Interviewer: The target is a tetratricopeptide TPR_2 repeat protein from Chthoniobacter flavus: MRLAPEASLGWLILGIVQYDRTRYDNALASLAQAAVLDPRNAMVHQYLGVTIGQKGWYSGAEDEMRKAIELDPSYAQAHFNLAVFYLQRNPPAVELARRHYERALELGAAPDPDVEKSLTPPKQ

The starting nanobody, numbered sequentially along its chain, is: DVQLQASGGGSVQAGGSLRLSCVASQNISRFLSLGWYRQVPGSQRERVALIANDLTDYAGSVEGRFTISRDNAKNSIYLQMNNLKPEDSAVYYCRATGFNRYWGQGTQVTVSS

This is the structural model for those sequences.
């Protein structure tokens, strides 16, 4: 239906507001509904990923961020966030993180000194 | 470490306008959303406006009167406040939200009847 993408946007906006207010369980529910109504919206999947990541479910967060990139390969924010999630692994997936961080830079993201520090091997 | 510096507050008569500005120390395009909150003494901070990519959302009490915008080249977000009312008097805070969250210093807006 032509209205399903508009209804999805309402759920996406609500989820964004809930995420901003740190109401992650509410945000997850709203964003899940947005994904049901418009599953090809890369922004929905990015917000799902960061919301899942806030709950500490990093494997799921990575999956959603990869989906966002699959839907929009030039989505600099999604590449950046995926790099951050790869650095959250134990042990950190440094080379995967580097690839996505460099891709984010190619796409116009500004250098992030904290990420670059985490990508640099310890000197000793 | 992201710093946000808000400015543009002041005193204005009811019906007047102000434009708030907030400059970030880092590229604002990295944030998932940007916004403005306000706080009256004795209350919690309340959301006024939010922008995420091309999506905007406003508190009902300001919709139609306030406009949030951003200029990525200047690392700045703005709040244009028109038709101001005494109940809009508050300290206004800018906010940047990614995986982490950052607040600006407040700027006082005072609207006299």
């Amino acid at each position: 239906m032509r209205l399903a993408p508009e209804a999805s946007l309402g759920w996406l906006i609500l989820g964004i507001v809930q995420y901003d207010r740190t109401r992650y369980d509410n945000a997850l529910a709203s964003l899940a509904q947005a994904a049901v109504l418009d599953p090809r919206n890369a922004m929905v999947h990015q917000y799902l990923g960061v919301t899942i990541g806030q709950k500490g479910w990093y494997s799921g967060a990575e999956d959603e961020m990869r989906k966002a990139i699959e839907l929009d390969p030039s989505y600099a924010q999604a590449h950046f966030n995926l790099a951050v999630f790869y650095l959250q692994r134990n042990p950190p997936a440094v080379e995967l993180a580097r690839r996505h961080y460099e891709r984010a830079l190619e796409l116009g993201a500004a250098p992030d000194p904290d990420v670059e520090k985490s990508l640099t091997p310890p000197k000793q | 470490d992201v710093q946000l510096q808000a400015s543009g507050g002041g005193s204005v008569q009811a019906g007047g306008s102000l434009r708030l500005s907030c400059v970030a120390s880092q590229n604002i395009s990295r944030f998932l959303s940007l916004g403005w909150y306000r706080q009256v003494p004795g209350s919690q901070r309340e959301r006024v406006a939010l922008i995420a990519n091309d999506l905007t959302d406003y508190a009902g009490s300001v919709e139609g009167r306030f406009t949030i915008s951003r200029d990525n080249a200047k690392n700045s977000i703005y709040l244009q406040m028109n038709n101001l009312k005494p109940e809009d008097s508050a300290v206004y805070y800018c906010r940047a939200t990614g995986f982490n969250r950052y607040w600006g210093q407040g700027t006082q807006v005072t609207v006299s009847s």

Designer: All structures and binding outcomes here are computed, not measured.

Interviewer: The first swap is S to R at binder position 33, in CDR1, where serine grazes target I16, D20 and Y47. Which way does affinity move?

Designer: Sharply down, in the prediction. The variant finds no reliable binding arrangement. Arginine is probably too long and charged for this partly hydrophobic spot, despite the nearby aspartate.

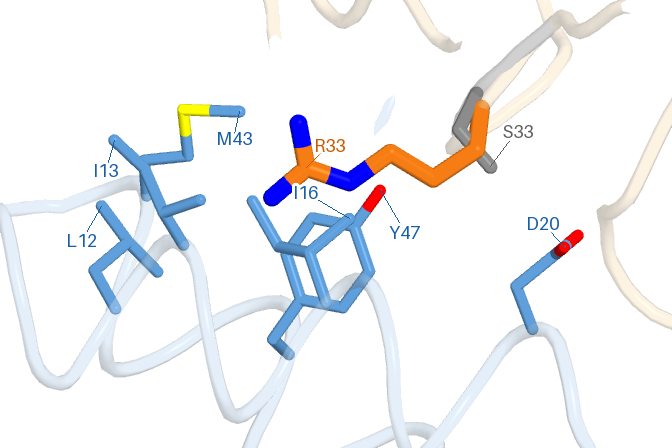
S to R at 33, overlaid on the earlier pose near target I16, D20 and Y47, with the old side chain gray, the new orange and target residues blue. In every panel, a dashed line is a polar contact in that particular model; a bond that most other predictions lack is treated as absent in the text.

Interviewer: Does S to E at position 29 gain affinity? This CDR1 residue has a backbone hydrogen bond to target Q77.

Designer: No, predicted affinity holds level. The bond survives, presumably because it needs no particular side chain.

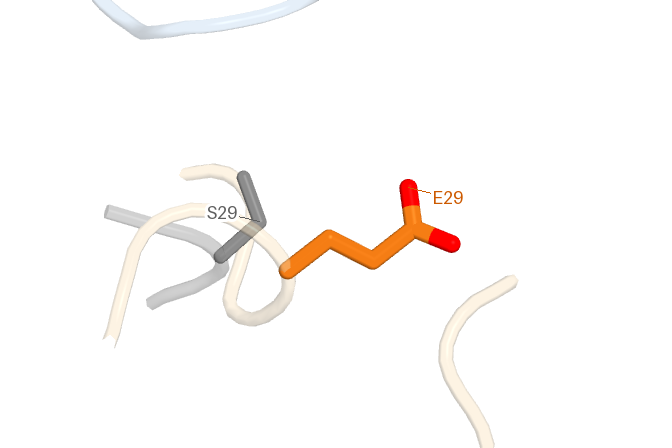
S to E at 29, with no target residue close enough to draw.

Interviewer: In CDR2, D57 rests against target I13 and V17. Is D to F there favourable?

Designer: It is predicted to be strongly unfavourable. Phenylalanine keeps only I13, and binder L55 loses that residue. The ring may be too bulky, even beside hydrophobic partners.

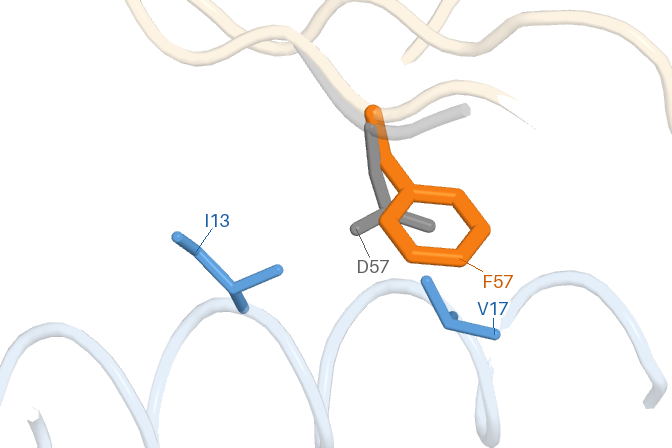
D to F at 57, beside target I13 and V17.

Interviewer: F99 in CDR3 lies against target G53, Q54 and F85, with a backbone hydrogen bond to Q54. Is binding worse after F to Y?

Designer: No, it is modelled as about the same. Tyrosine keeps those contacts, reaches target V50 and hydrogen-bonds to the backbone of G53 and Q54. The shared ring probably does most of the work.

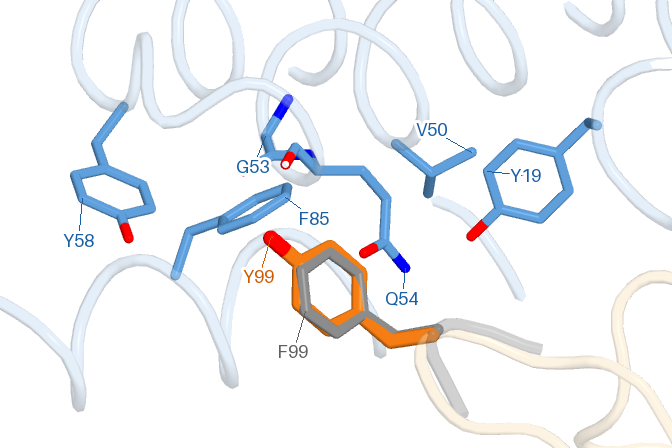
F to Y at 99, near target V50, G53, Q54 and F85.

Interviewer: A52 in CDR2 touches target I16. Where does A to N send affinity?

Designer: Far downward, by prediction, with no dependable docked structure. A larger, polar group probably cannot fit against that isoleucine.

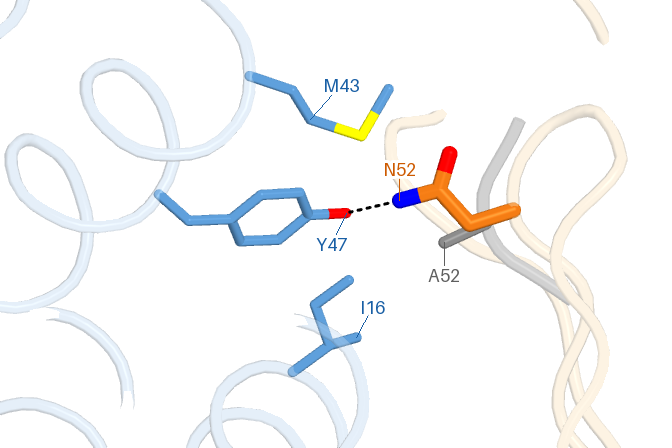
A to N at 52, near target I16, M43 and Y47.

Interviewer: T97 in CDR3 contacts target Y19 and hydrogen-bonds to D20. Is T to F a gain?

Designer: No, computed affinity falls. The ring meets target I16, Y19 and D20 but cannot make the hydrogen bond. Binder N27, R30 and N53 gain contacts while L50, A52 and D57 lose some, suggesting that the bulk shifts the fit.

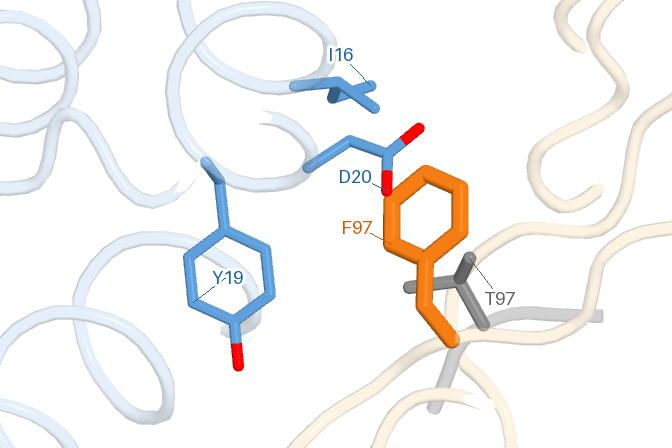
T to F at 97, near target I16, Y19 and D20.

Interviewer: L32 in CDR1 nestles among target Y19, Q46, Y47 and V50, its backbone bonded to Y47. Is L to I favourable?

Designer: Very unfavourable, the prediction says. Isoleucine keeps all but Q46, and binder D57 loses target V17. Those losses seem small for such a drop; branching nearer the backbone may suit the pocket poorly.

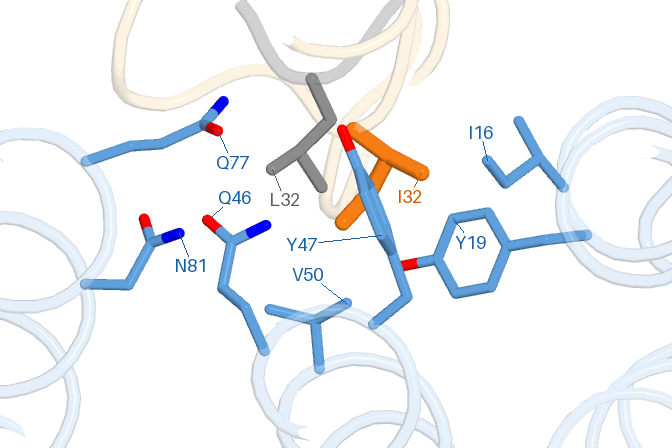
L to I at 32, among target Y19, Q46, Y47 and V50.

Interviewer: R101 in CDR3 hydrogen-bonds to target Y24 and the backbone of Y19 and D20, and leans on Y19 and T22. Does R to N make a worse binder?

Designer: No, expected binding is similar. Asparagine keeps only the Y24 bond, so arginine's other contacts apparently bring little net benefit.

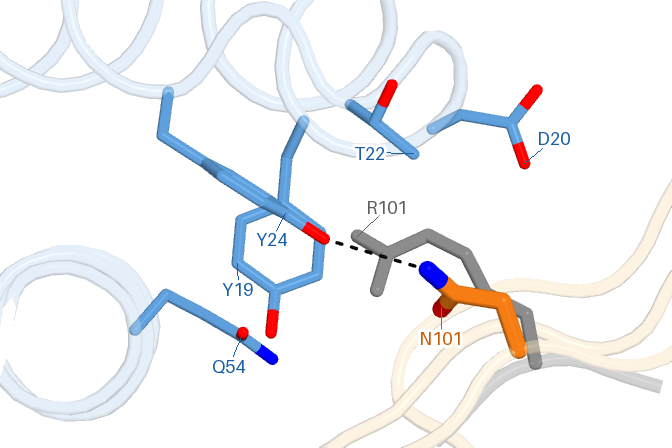
R to N at 101, near target Y19, D20, T22 and Y24.

Interviewer: And which direction for R to K, replacing that same arginine and its contacts?

Designer: Upward; affinity likely rises, and this becomes the reference. Lysine hydrogen-bonds to target Y19 and Y24 and lies along both, plus D20 and T22. Its slim chain may fit better than arginine's broad tip while reaching farther than asparagine. Elsewhere, binder Y37 and T97 gain packing, while L55 and D57 lose some.

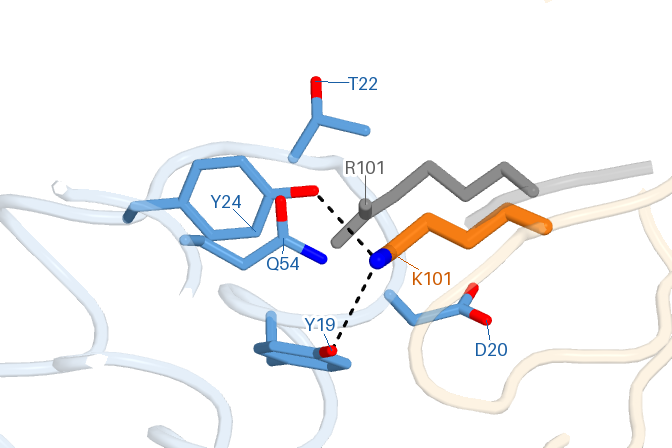
R to K at 101, near target Y19, D20, T22 and Y24.

Interviewer: Back to S33, with its faint contact with target I16, D20 and Y47. Does S to I gain affinity?

Designer: Yes, predicted affinity improves, and the reference now carries I33 with K101. Isoleucine settles against target I16, Y19 and D20, probably filling space that serine leaves empty and arginine overruns. Binder N53 gains hydrogen bonds to target Y47 and Q77, though binder L32 loses Q46 and L50 loses I16.

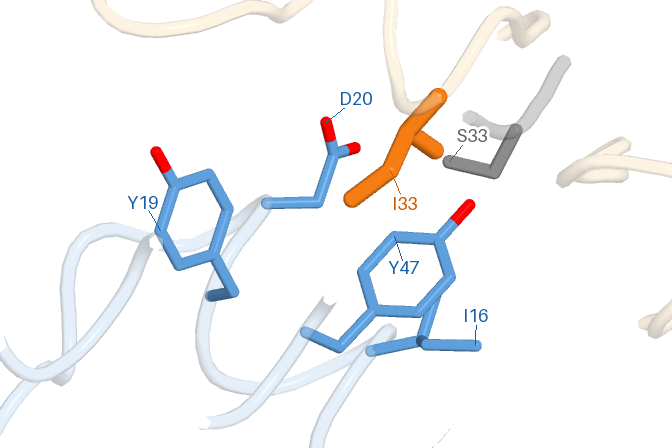
S to I at 33, near target I16, Y19, D20 and Y47.

Interviewer: D54 in CDR2 only brushes target M43. Is D to E favourable or unfavourable?

Designer: Neither; it looks neutral in the model. Binder L32 regains target Q46, but glutamate stays just as marginal to the interface.

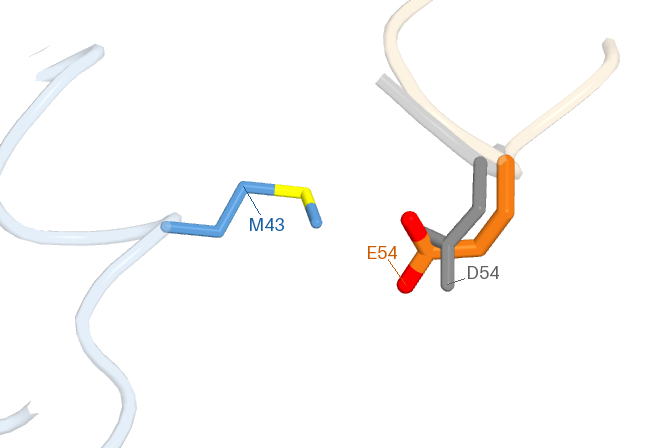
D to E at 54, beside target M43.

Interviewer: N27 in CDR1 sits against target A110. Is binding worse with N to S?

Designer: No, it is predicted to be much the same. Serine hardly reaches A110, so that contact probably matters little.

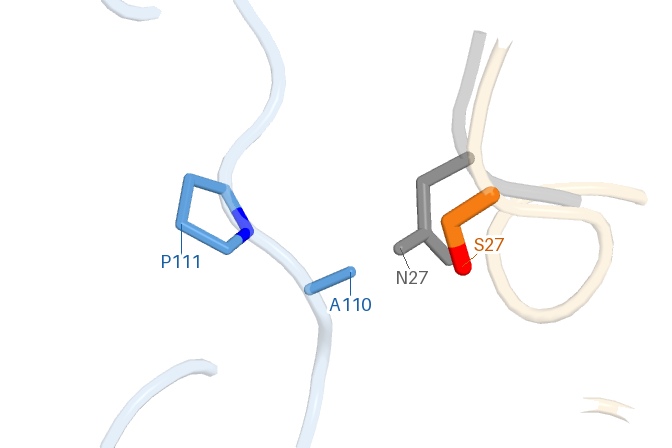
N to S at 27, near target A110 and P111.

Interviewer: Now S to T at 29, F to N at 31 and T to S at 97 together. In the reference, S29 skims target Q77 and A110, F31 in CDR1 bonds to Q77 through its backbone, and T97 contacts Y19 and bonds to D20. Which way?

Designer: Downward; affinity likely drops. T29 has no lasting contact, N31 keeps the backbone bond, and S97 keeps D20 but loses Y19. No single swap can be blamed.

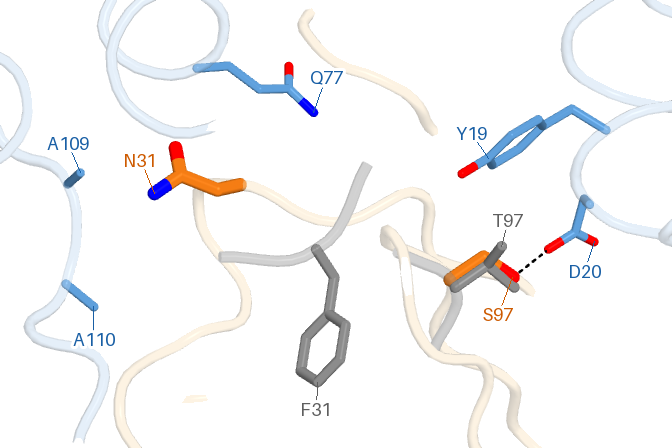
T to S at 97 and F to N at 31, with target Y19, D20, Q77, A109 and A110.

Interviewer: Is F to E at 31 alone a gain, given that backbone bond to target Q77?

Designer: No, modelled affinity falls steeply. The bond disappears and glutamate scarcely meets Q77. Phenylalanine may support the loop's shape, though the contacts don't establish that.

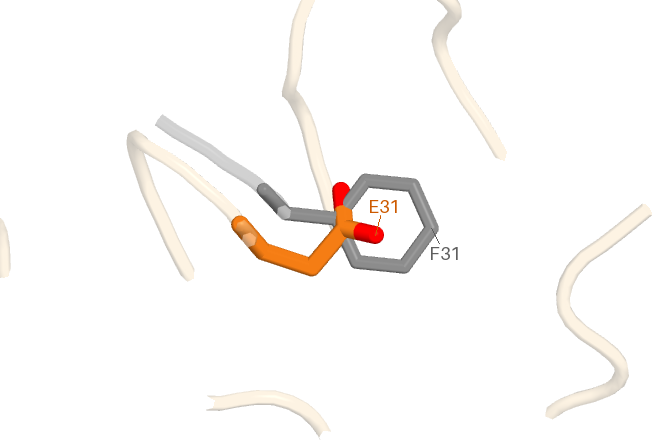
F to E at 31, with no target residue close enough to draw.

Interviewer: D57 now touches only target I13. Is D to E favourable?

Designer: It is predicted to be neutral. Glutamate reaches V17 as well, without evident benefit. A flexible acid seems tolerated where a ring is not.

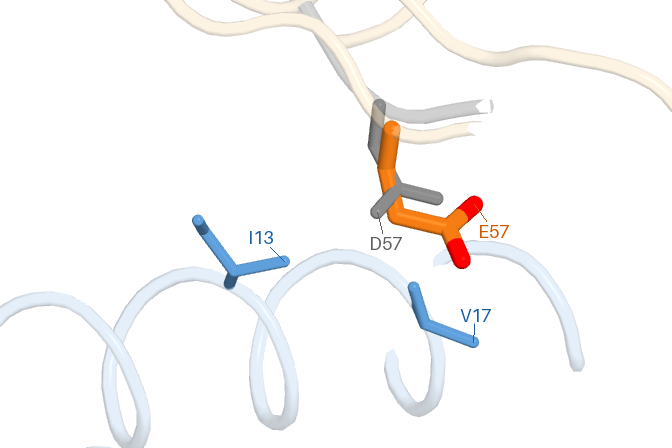
D to E at 57, beside target I13 and V17.

Interviewer: Does T to Q at 97 make a worse binder, replacing the threonine that meets target Y19 and D20?

Designer: Yes, much worse, as computed. Glutamine keeps Y19 but loses the D20 bond, and binder N53 loses its bond to target Q77. As with phenylalanine, the site seems to need a short hydroxyl-bearing side chain.

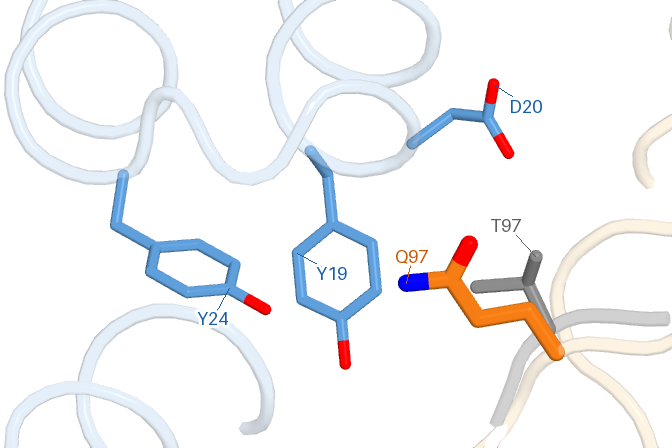
T to Q at 97, near target Y19, D20 and Y24.

Interviewer: Which way does D to N at 54 go, where aspartate grazes target M43?

Designer: Neither way; affinity is likely unchanged. The contact stays faint, and charge appears unimportant here.

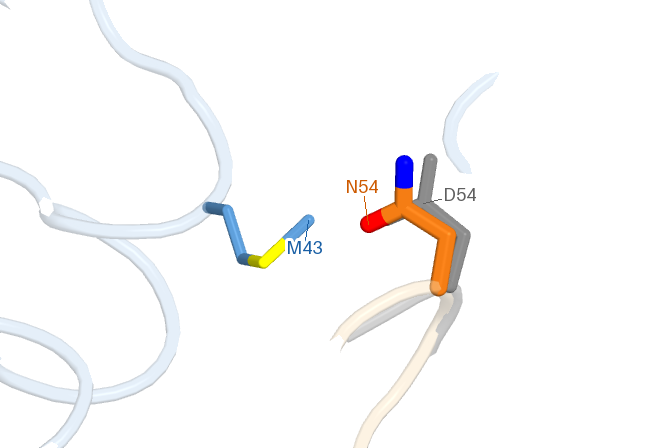
D to N at 54, beside target M43.

Interviewer: Take R to N at 30, T to S at 97 and G to N at 98. R30 in CDR1 forms a salt bridge with target D112, T97 contacts Y19 and bonds to D20, and G98 in CDR3 has a backbone bond to Y19. Is the set a gain?

Designer: Yes, predicted affinity improves, and all three swaps enter the reference. N30 gives up the salt bridge to rest on target A110 and hydrogen-bond to its backbone. S97 keeps the D20 bond and N98 the Y19 bond. Binder L32 trades target Y19 for Q46, and binder K101 picks up a bond to Y19. The credit cannot be divided, and S97 also appears in the weaker triple variant.

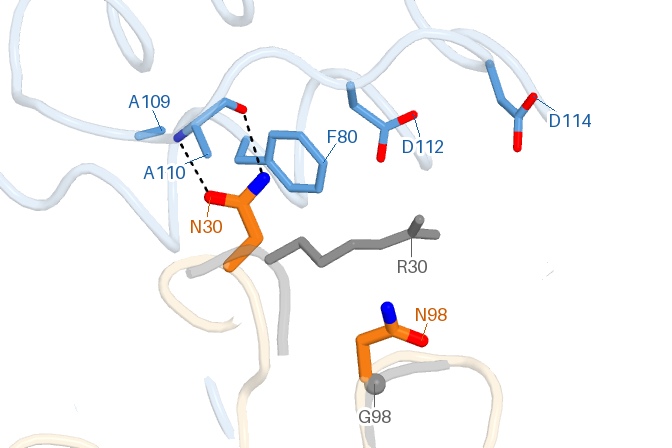
R to N at 30 and G to N at 98, with target F80, A109, A110, D112 and D114.

Interviewer: Which design comes out best overall?

Designer: That one, with N30, I33, S97, N98 and K101. Its interface is confidently modelled, and it is predicted to bind far better than the start: DVQLQASGGGSVQAGGSLRLSCVASQNISNFLILGWYRQVPGSQRERVALIANDLTDYAGSVEGRFTISRDNAKNSIYLQMNNLKPEDSAVYYCRASNFNKYWGQGTQVTVSS

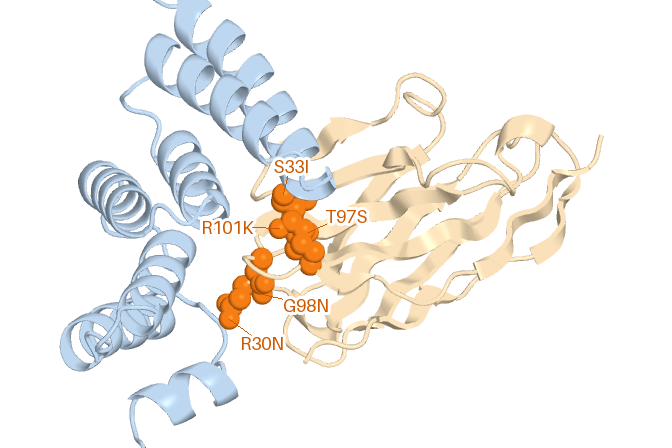
The final complex, with the target pale blue, the binder pale orange and side chains that differ from the start as orange spheres.

Interviewer: What does this target want from a binder?

Designer: The predictions favor a close fit around target I16, Y19 and D20. That means a compact hydrophobic isoleucine at binder 33, a small alanine at 52, and serine or threonine at 97, bonding to D20 alongside binder Y37 and R95. They also favor leucine at 32 against target Y47 and V50, an aromatic ring at 99 against G53, Q54 and F85, and lysine at 101 between Y19 and Y24. Phenylalanine is best kept at 31, while asparagines at 30 and 98 are supported only together with S97.

Binder positions 27, 29 and 54 tolerate the single swaps tried, and 57 takes either acid. The predictions argue against arginine at 33, asparagine at 52, isoleucine at 32, glutamate at 31, phenylalanine at 57 and larger side chains at 97.